Side-chain swaps in a minibinder against a DUF3168 domain-containing protein

The target was a DUF3168 domain-containing protein from unclassified Gemmatimonadota.

Target sequence: MFTVWSRKDVSHFSGVLPTAVDSVWRIVPIAFQSLHFPGAPSVYPDERVYLTPYLKIEQRLYEGEPNSLYLNCGFTSVGEPAADVYRVTFAMIARLLPHSAGGTEVDIVVDGTAQNMVERQAPVRCTGTGKLETAVFQILQDSLRVHH

Starting minibinder sequence: QIDPKAVFDAIRKLVDEISEEELLEAFKEILEENEDVSEETIELIQMSLISFNFLKYFKERKQ

Predicted structure:
């Protein structure tokens, strides 16, 4: 069954900000901190990419919310979202490209894996639901509005 | 203690040489042939798969 992971294009977010790339670049780590991602992201300046640390979810990404709200990892054999049952590791990238009129195109991608820790099977792939990706973009947008 | 940048950079060298299916099969064999796979090995496998998928995504978006 491939219904959940066949939605890879939903995990990809691309938005445009009217602000110059260098200005957006400086605030991307702040957006990650606002989402409580630990540590500093890895930096790939030639690609204009930030890579978050790999986050291992012990139980819940955010208290009071199911992991499946943020990550599509498919379903267990009994129909539960695997993100809520398996051990999930994920990361996020943000890639910046110049856009017309001095703006910035922001690509945000979430990817991960879920591992059944009871039965030692190959991990299944996880994609973002769009909620984390949209949250990052909204924080960037809000932060830049304050600086304007 | 696994350095995310080191994993990403190592996978960068492999992404043009193997398919995702080949990588998954290799990790599947490691998991099936070893009774006591360490937590660090599982983390490395997970990070490697995530890195591979990000790098494929970059290639698909490169014009």
């Amino acid at each position: 069954m491939f219904t959940v992971w066949s939605r890879k294009d939903v995990s990809h977010f691309s938005g445009v900000l009217p602000t110059a790339v260098d200005s957006v670049w400086r605030i991307v780590p702040i957006a990650f901190q606002s989402l409580h991602f630990p540590g500093a992201p890895s930096v790939y300046p030639d690609e204009r990419v930030y890579l978050t640390p790999y986050l291992k979810i012990e139980q819940r990404l955010y208290e009071g919310e199911p992991n499946s709200l943020y990550l599509n990892c498919g379903f267990t054999s009994v129909g539960e979202p695997a993100a809520d049952v398996y051990r999930v590791t994920f990361a996020m990238i943000a890639r910046l490209l110049p856009h017309s009129a001095g703006g910035t195109e922001v690509d945000i991608v979430v990817d991960g894996t879920a591992q059944n820790m009871v039965e030692r099977q190959a991990p299944v792939r996880c994609t973002g639901t769009g909620k984390l990706e949209t949250a990052v973009f909204q924080i960037l947008q809000d932060s830049l509005r304050v600086h304007h | 203690q696994i350095d995310p940048k080191a994993v990403f950079d190592a996978i960068r060298k492999l992404v043009d040489e193997i398919s995702e299916e080949e990588l998954l099969e290799a990790f599947k064999e490691i998991l099936e042939e070893n009774e006591d796979v360490s937590e660090e090995t599982i983390e490395l496998i997970q990070m490697s798969l995530i890195s591979f998928n990000f790098l494929k995504y970059f290639k698909e978006r490169k014009q």

All structures and effects on binding were computed by a predictive model, and none was measured.

The first step was Phe58Met, in helix 3 of the binder, and the variant was predicted to bind more tightly than its parent, the starting design. Phe58 had rested against target Val49, Ile93 and Arg95. Methionine kept the Val49 and Ile93 contacts, reached Glu47 and made a backbone hydrogen bond to Arg95, so a flexible nonpolar chain may have suited these strands better than a rigid ring. Elsewhere, binder Glu20 met target Trp5, and binder Arg61 lost its hydrogen bond to target His12. The variant became the parent.

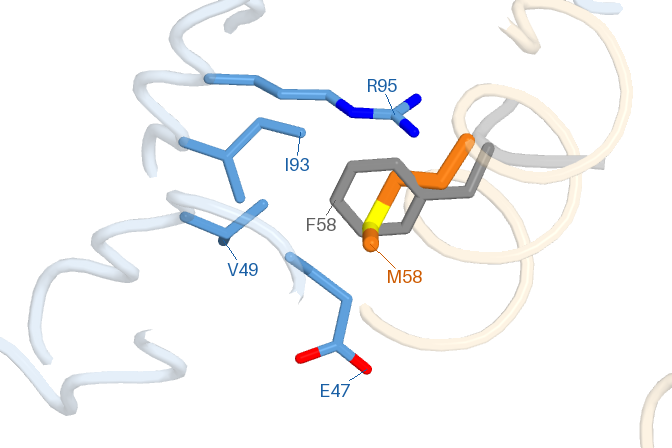
Phe58Met, with the old side chain in gray, the new one in orange and target Glu47, Val49, Ile93 and Arg95 in blue. Throughout, dashed lines are the polar contacts of just the one model drawn; the text goes by what most predictions agree on, which may be fewer bonds.

With Asp36Glu, in a binder loop, predicted affinity stayed flat. Neither residue held a steady contact with the target, so the longer side chain, with the same charge, apparently had little to act on. The parent was retained.

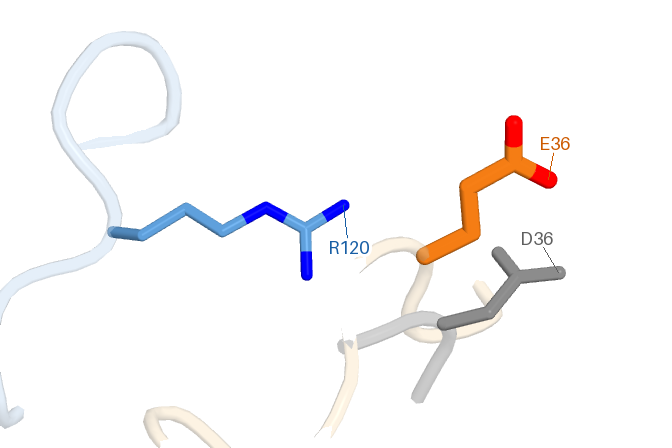
Asp36Glu, shown with target Arg120.

Leu31Lys, in helix 2, was judged a loss in predicted binding. Leucine had lain against Ala122 in a target loop, whereas lysine lay against target Phe2, and binder Lys28 also lost touch with Ala122. A charged chain may have been a poor substitute for leucine in the local nonpolar packing. The swap was dropped.

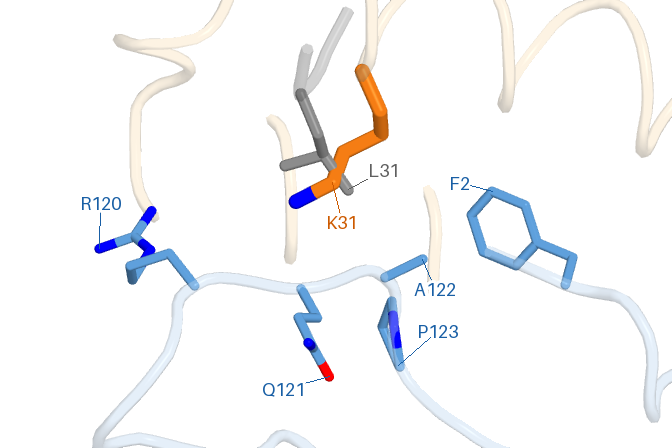
Leu31Lys, shown with target Phe2, Arg120, Gln121, Ala122 and Pro123.

According to the model, binding moved downward after Arg12Asp in helix 1. Arginine had formed a salt bridge with target Glu47, but aspartate found no lasting partner, and the hydrogen bond from binder Asp9 to target Tyr44 also disappeared. Reversing the charge opposite an acidic target residue probably accounted for the decline. Arg12 was kept.

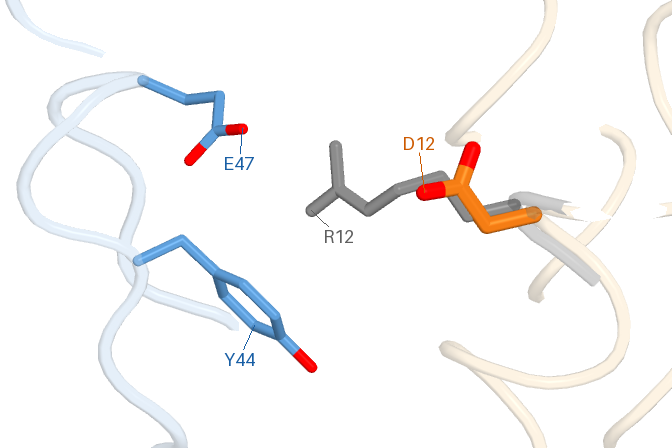
Arg12Asp, shown with target Tyr44 and Glu47.

The Glu60Trp mutant, altered in helix 3, was expected to bind much as the parent did. Glutamate had only grazed target Arg7, while tryptophan settled against both Arg7 and His12. Binder Glu39 also gained a salt bridge to target Lys56, although binder Glu20 left target Trp5. The added contacts brought no evident net benefit, and the swap was not adopted.

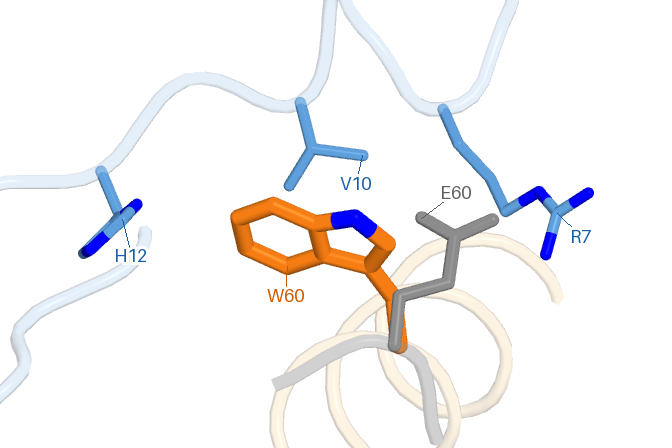
Glu60Trp, shown with target Arg7, Val10 and His12.

Compared with the parent, the helix 1 variant Lys5Tyr was predicted to bind more weakly. Lysine had lain against target Tyr44, and the new tyrosine contacted target Ser42 instead. The flexible lysine may have fitted this strand more easily than a bulky ring, though the contacts gave no firm explanation. The parent was unchanged.

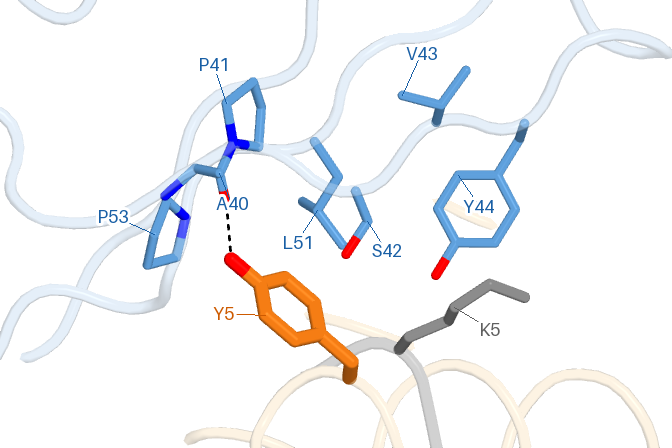
Lys5Tyr, shown with target residues including Ser42, Tyr44 and Leu51.

Predicted affinity went up with Pro4Gly, near the start of helix 1. Proline had packed against target Tyr54, which glycine hardly reached, so direct contact did not explain the gain. Binder Arg12 picked up target Tyr44 and binder Asn53 picked up target Val10, while binder Lys28 left target Ala122. A freer backbone may have let the binder settle differently. This variant, carrying Gly4 and Met58, became the parent.

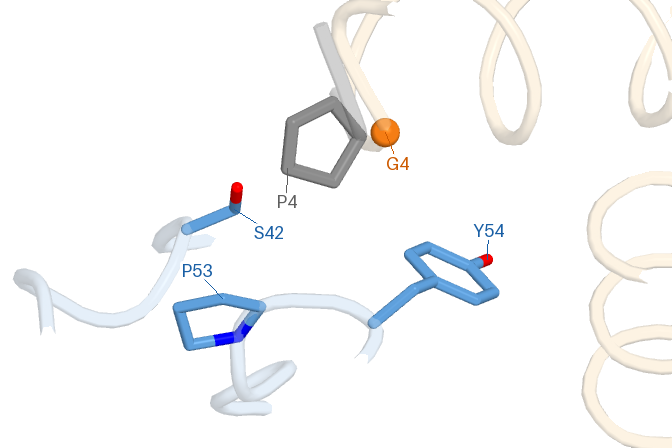
Pro4Gly, shown with target Ser42, Pro53 and Tyr54.

The computed verdict on Met47Gln, in helix 3, was neutral. Both residues leaned on target Tyr54, suggesting that a polar chain of similar length could cover this ring about as well as methionine. Met47 stayed in place.

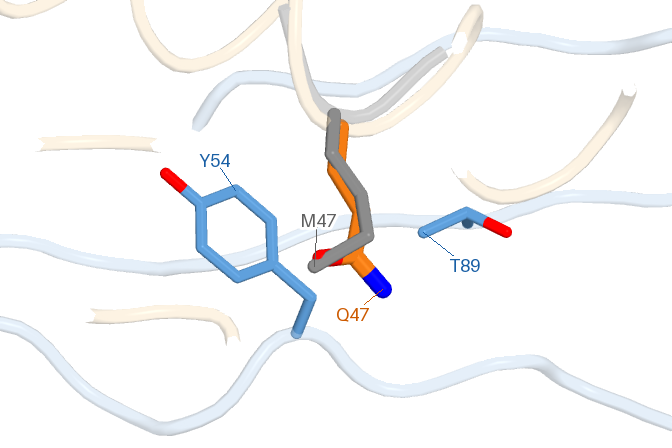
Met47Gln, shown with target Tyr54 and Thr89.

Modelled binding moved neither up nor down after Glu20Gln in helix 2. Glutamate had rested on target Trp5 and Arg7, whereas glutamine only brushed Trp5 and Ser6. Neither the charge nor the closer contact with the target's N-terminal segment seemed to contribute much. The swap was not carried forward.

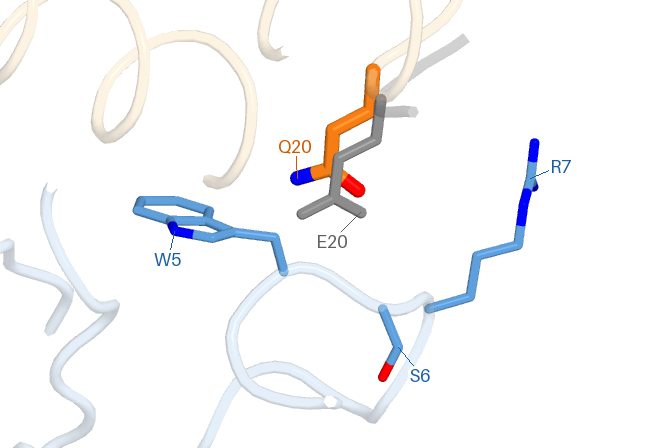
Glu20Gln, shown with target Trp5, Ser6 and Arg7.

The helix 3 mutant Ile42Glu was expected to bind about as avidly as the parent. Isoleucine had packed against target Gln115 and Arg120, and glutamate replaced that packing with a salt bridge to Arg120. Binder Ile45 meanwhile lost target Pro123, and binder Gln46 lost its hydrogen bond to target Thr113. The new charge pair may simply have offset these losses, and the parent stood.

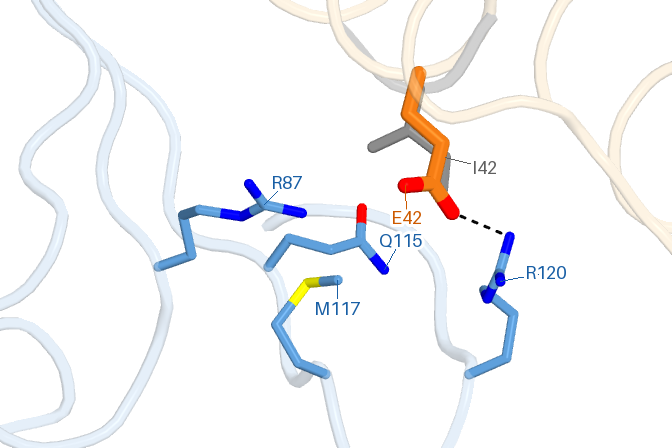
Ile42Glu, shown with target Arg87, Gln115, Met117 and Arg120.

The next step, Phe54Val in helix 3, gave a variant predicted to bind more weakly than the parent. Phenylalanine had spanned target Leu51, Ala91, Met92, Ile93, Val109 and Asp111, a mostly nonpolar patch on the strands. Valine reached only Ile93. Nearby, binder Tyr57 gained target His12 but lost Ile93 and Asp107, including its hydrogen bond to the latter. Valine was probably too small to cover the patch, and Phe54 was retained.

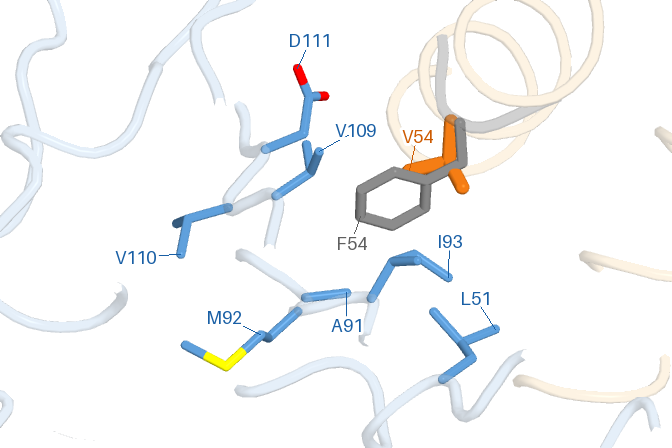
Phe54Val, shown with target residues including Leu51, Ala91, Met92, Ile93, Val109 and Asp111.

For Ile45Val, also in helix 3, predicted affinity was level with the parent's. Isoleucine had sat against target Pro123, and valine, one carbon smaller, made only glancing contact. That bit of packing appeared dispensable, but the swap offered no advantage and was set aside.

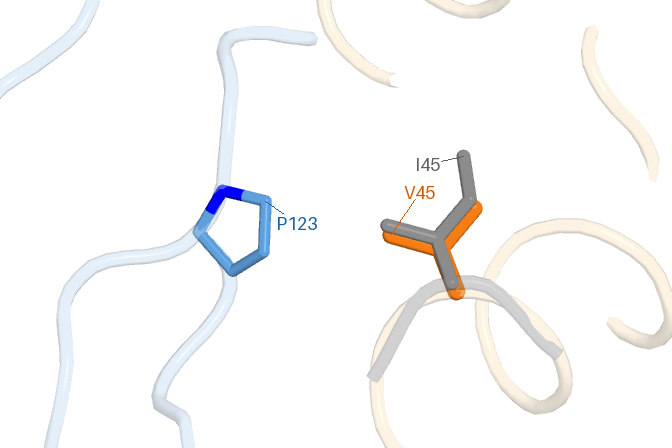
Ile45Val, shown with target Pro123.

Glu21Ala, in helix 2, was assessed as neutral for predicted binding. Glutamate had scarcely reached target Arg7, and alanine had no persistent target contact, so there was presumably little to lose. The parent remained as it was.

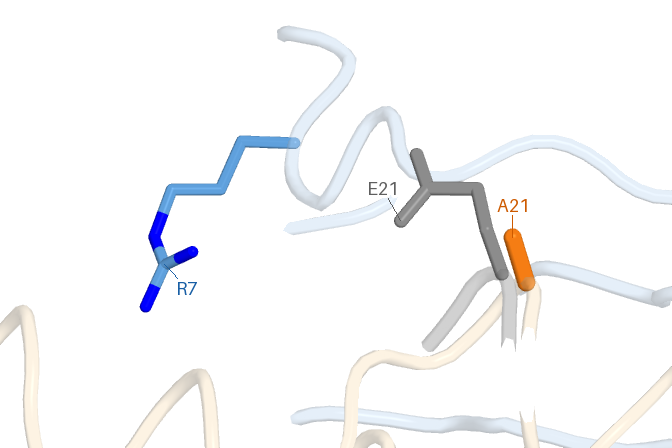
Glu21Ala, shown with target Arg7.

In the model, binding fell far below the parent's after Ile50Leu in helix 3. Isoleucine had nestled among target Tyr54, Thr89, Phe90, Asp111, Gly112 and Thr113, and leucine kept all but Thr113. Binder Leu49 also lost Thr113, and binder Tyr57 traded packing on target Asp107 for His12. These modest changes did not fully explain so large a drop. Because the two isomers differ in where they branch, the site may have required the particular shape of isoleucine, which branches next to the backbone. The swap was rejected.

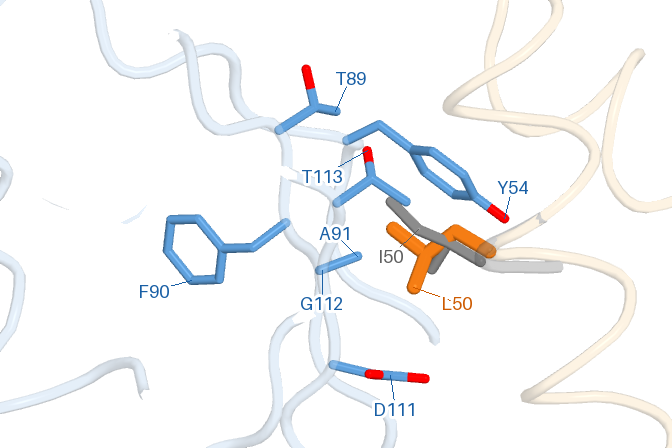
Ile50Leu, shown with target Tyr54, Thr89, Phe90, Ala91, Asp111, Gly112 and Thr113.

The helix 2 mutant Leu24Ala was expected to hold the target about as well as the parent did. Alanine still touched target Trp5, as leucine had, which suggested that the extra bulk added little there. Leu24 was kept.

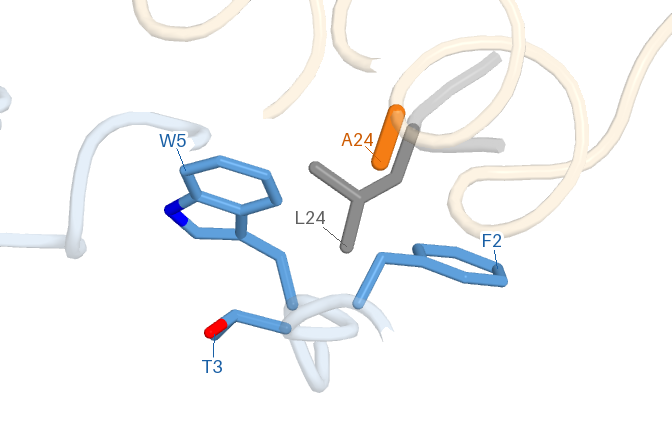
Leu24Ala, shown with target Phe2, Thr3 and Trp5.

Set against the parent, the helix 3 variant Gln46Asp was predicted to bind more tightly. Glutamine had hydrogen-bonded to target Thr89 and Thr113 and packed against both, as well as Pro123. Aspartate kept the Thr89 packing and the Thr113 hydrogen bond, and added a salt bridge to Arg87 and a hydrogen bond to Gln115. A short acidic chain beside the target's arginine was a plausible source of the gain. Among other shifts, binder Asn34 gained a backbone hydrogen bond to target Arg120, and binder Ile45 left target Pro123. The swap was adopted.

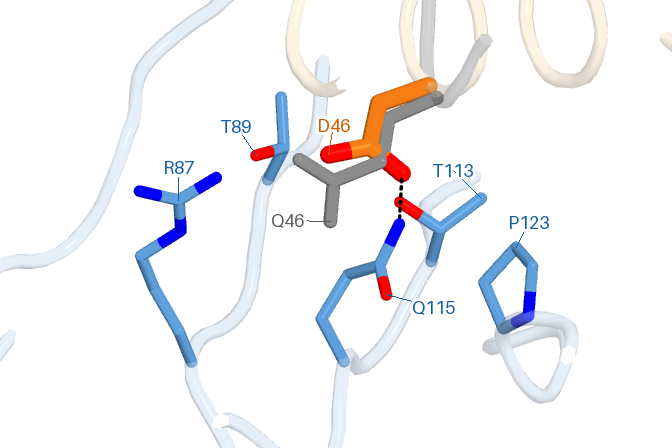
Gln46Asp, shown with target Arg87, Thr89, Thr113, Gln115 and Pro123.

The best design combined Pro4Gly, Gln46Asp and Phe58Met. It was predicted to bind far better than the starting design, and its interface was modelled with confidence.

Final sequence: QIDGKAVFDAIRKLVDEISEEELLEAFKEILEENEDVSEETIELIDMSLISFNFLKYMKERKQ

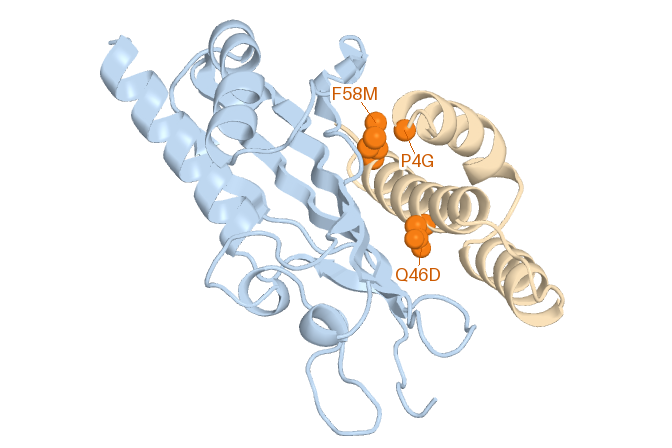
The final complex, with the target in pale blue, the binder in pale orange and the side chains that differ from the start as orange spheres.

Overall, the predictions favored a binder that laid helix 3 across the target's strands with closely fitting nonpolar side chains: isoleucine at position 50, a large ring at 54 and methionine in preference to phenylalanine at 58. Around these they favored complementary charges, with binder Asp46 facing target Arg87 and binder Arg12 facing target Glu47. Glycine was preferred to proline at position 4. The final model also paired binder Glu39 and Glu43 with target Lys56, binder Asn53 with target Asp111, and binder Tyr57 and Arg61 with target Asp107, although no swap tested those positions.

The predictions argued most strongly against leucine at binder position 50, and also against valine at 54, aspartate at 12, lysine at 31 and tyrosine at 5. The single swaps tried at positions 20, 21, 24, 36, 42, 45, 47 and 60 made little computed difference, even when they added packing or a salt bridge. Exact shape at the center of the interface and well-placed charges beside it appeared to matter more than extra contact at its edges.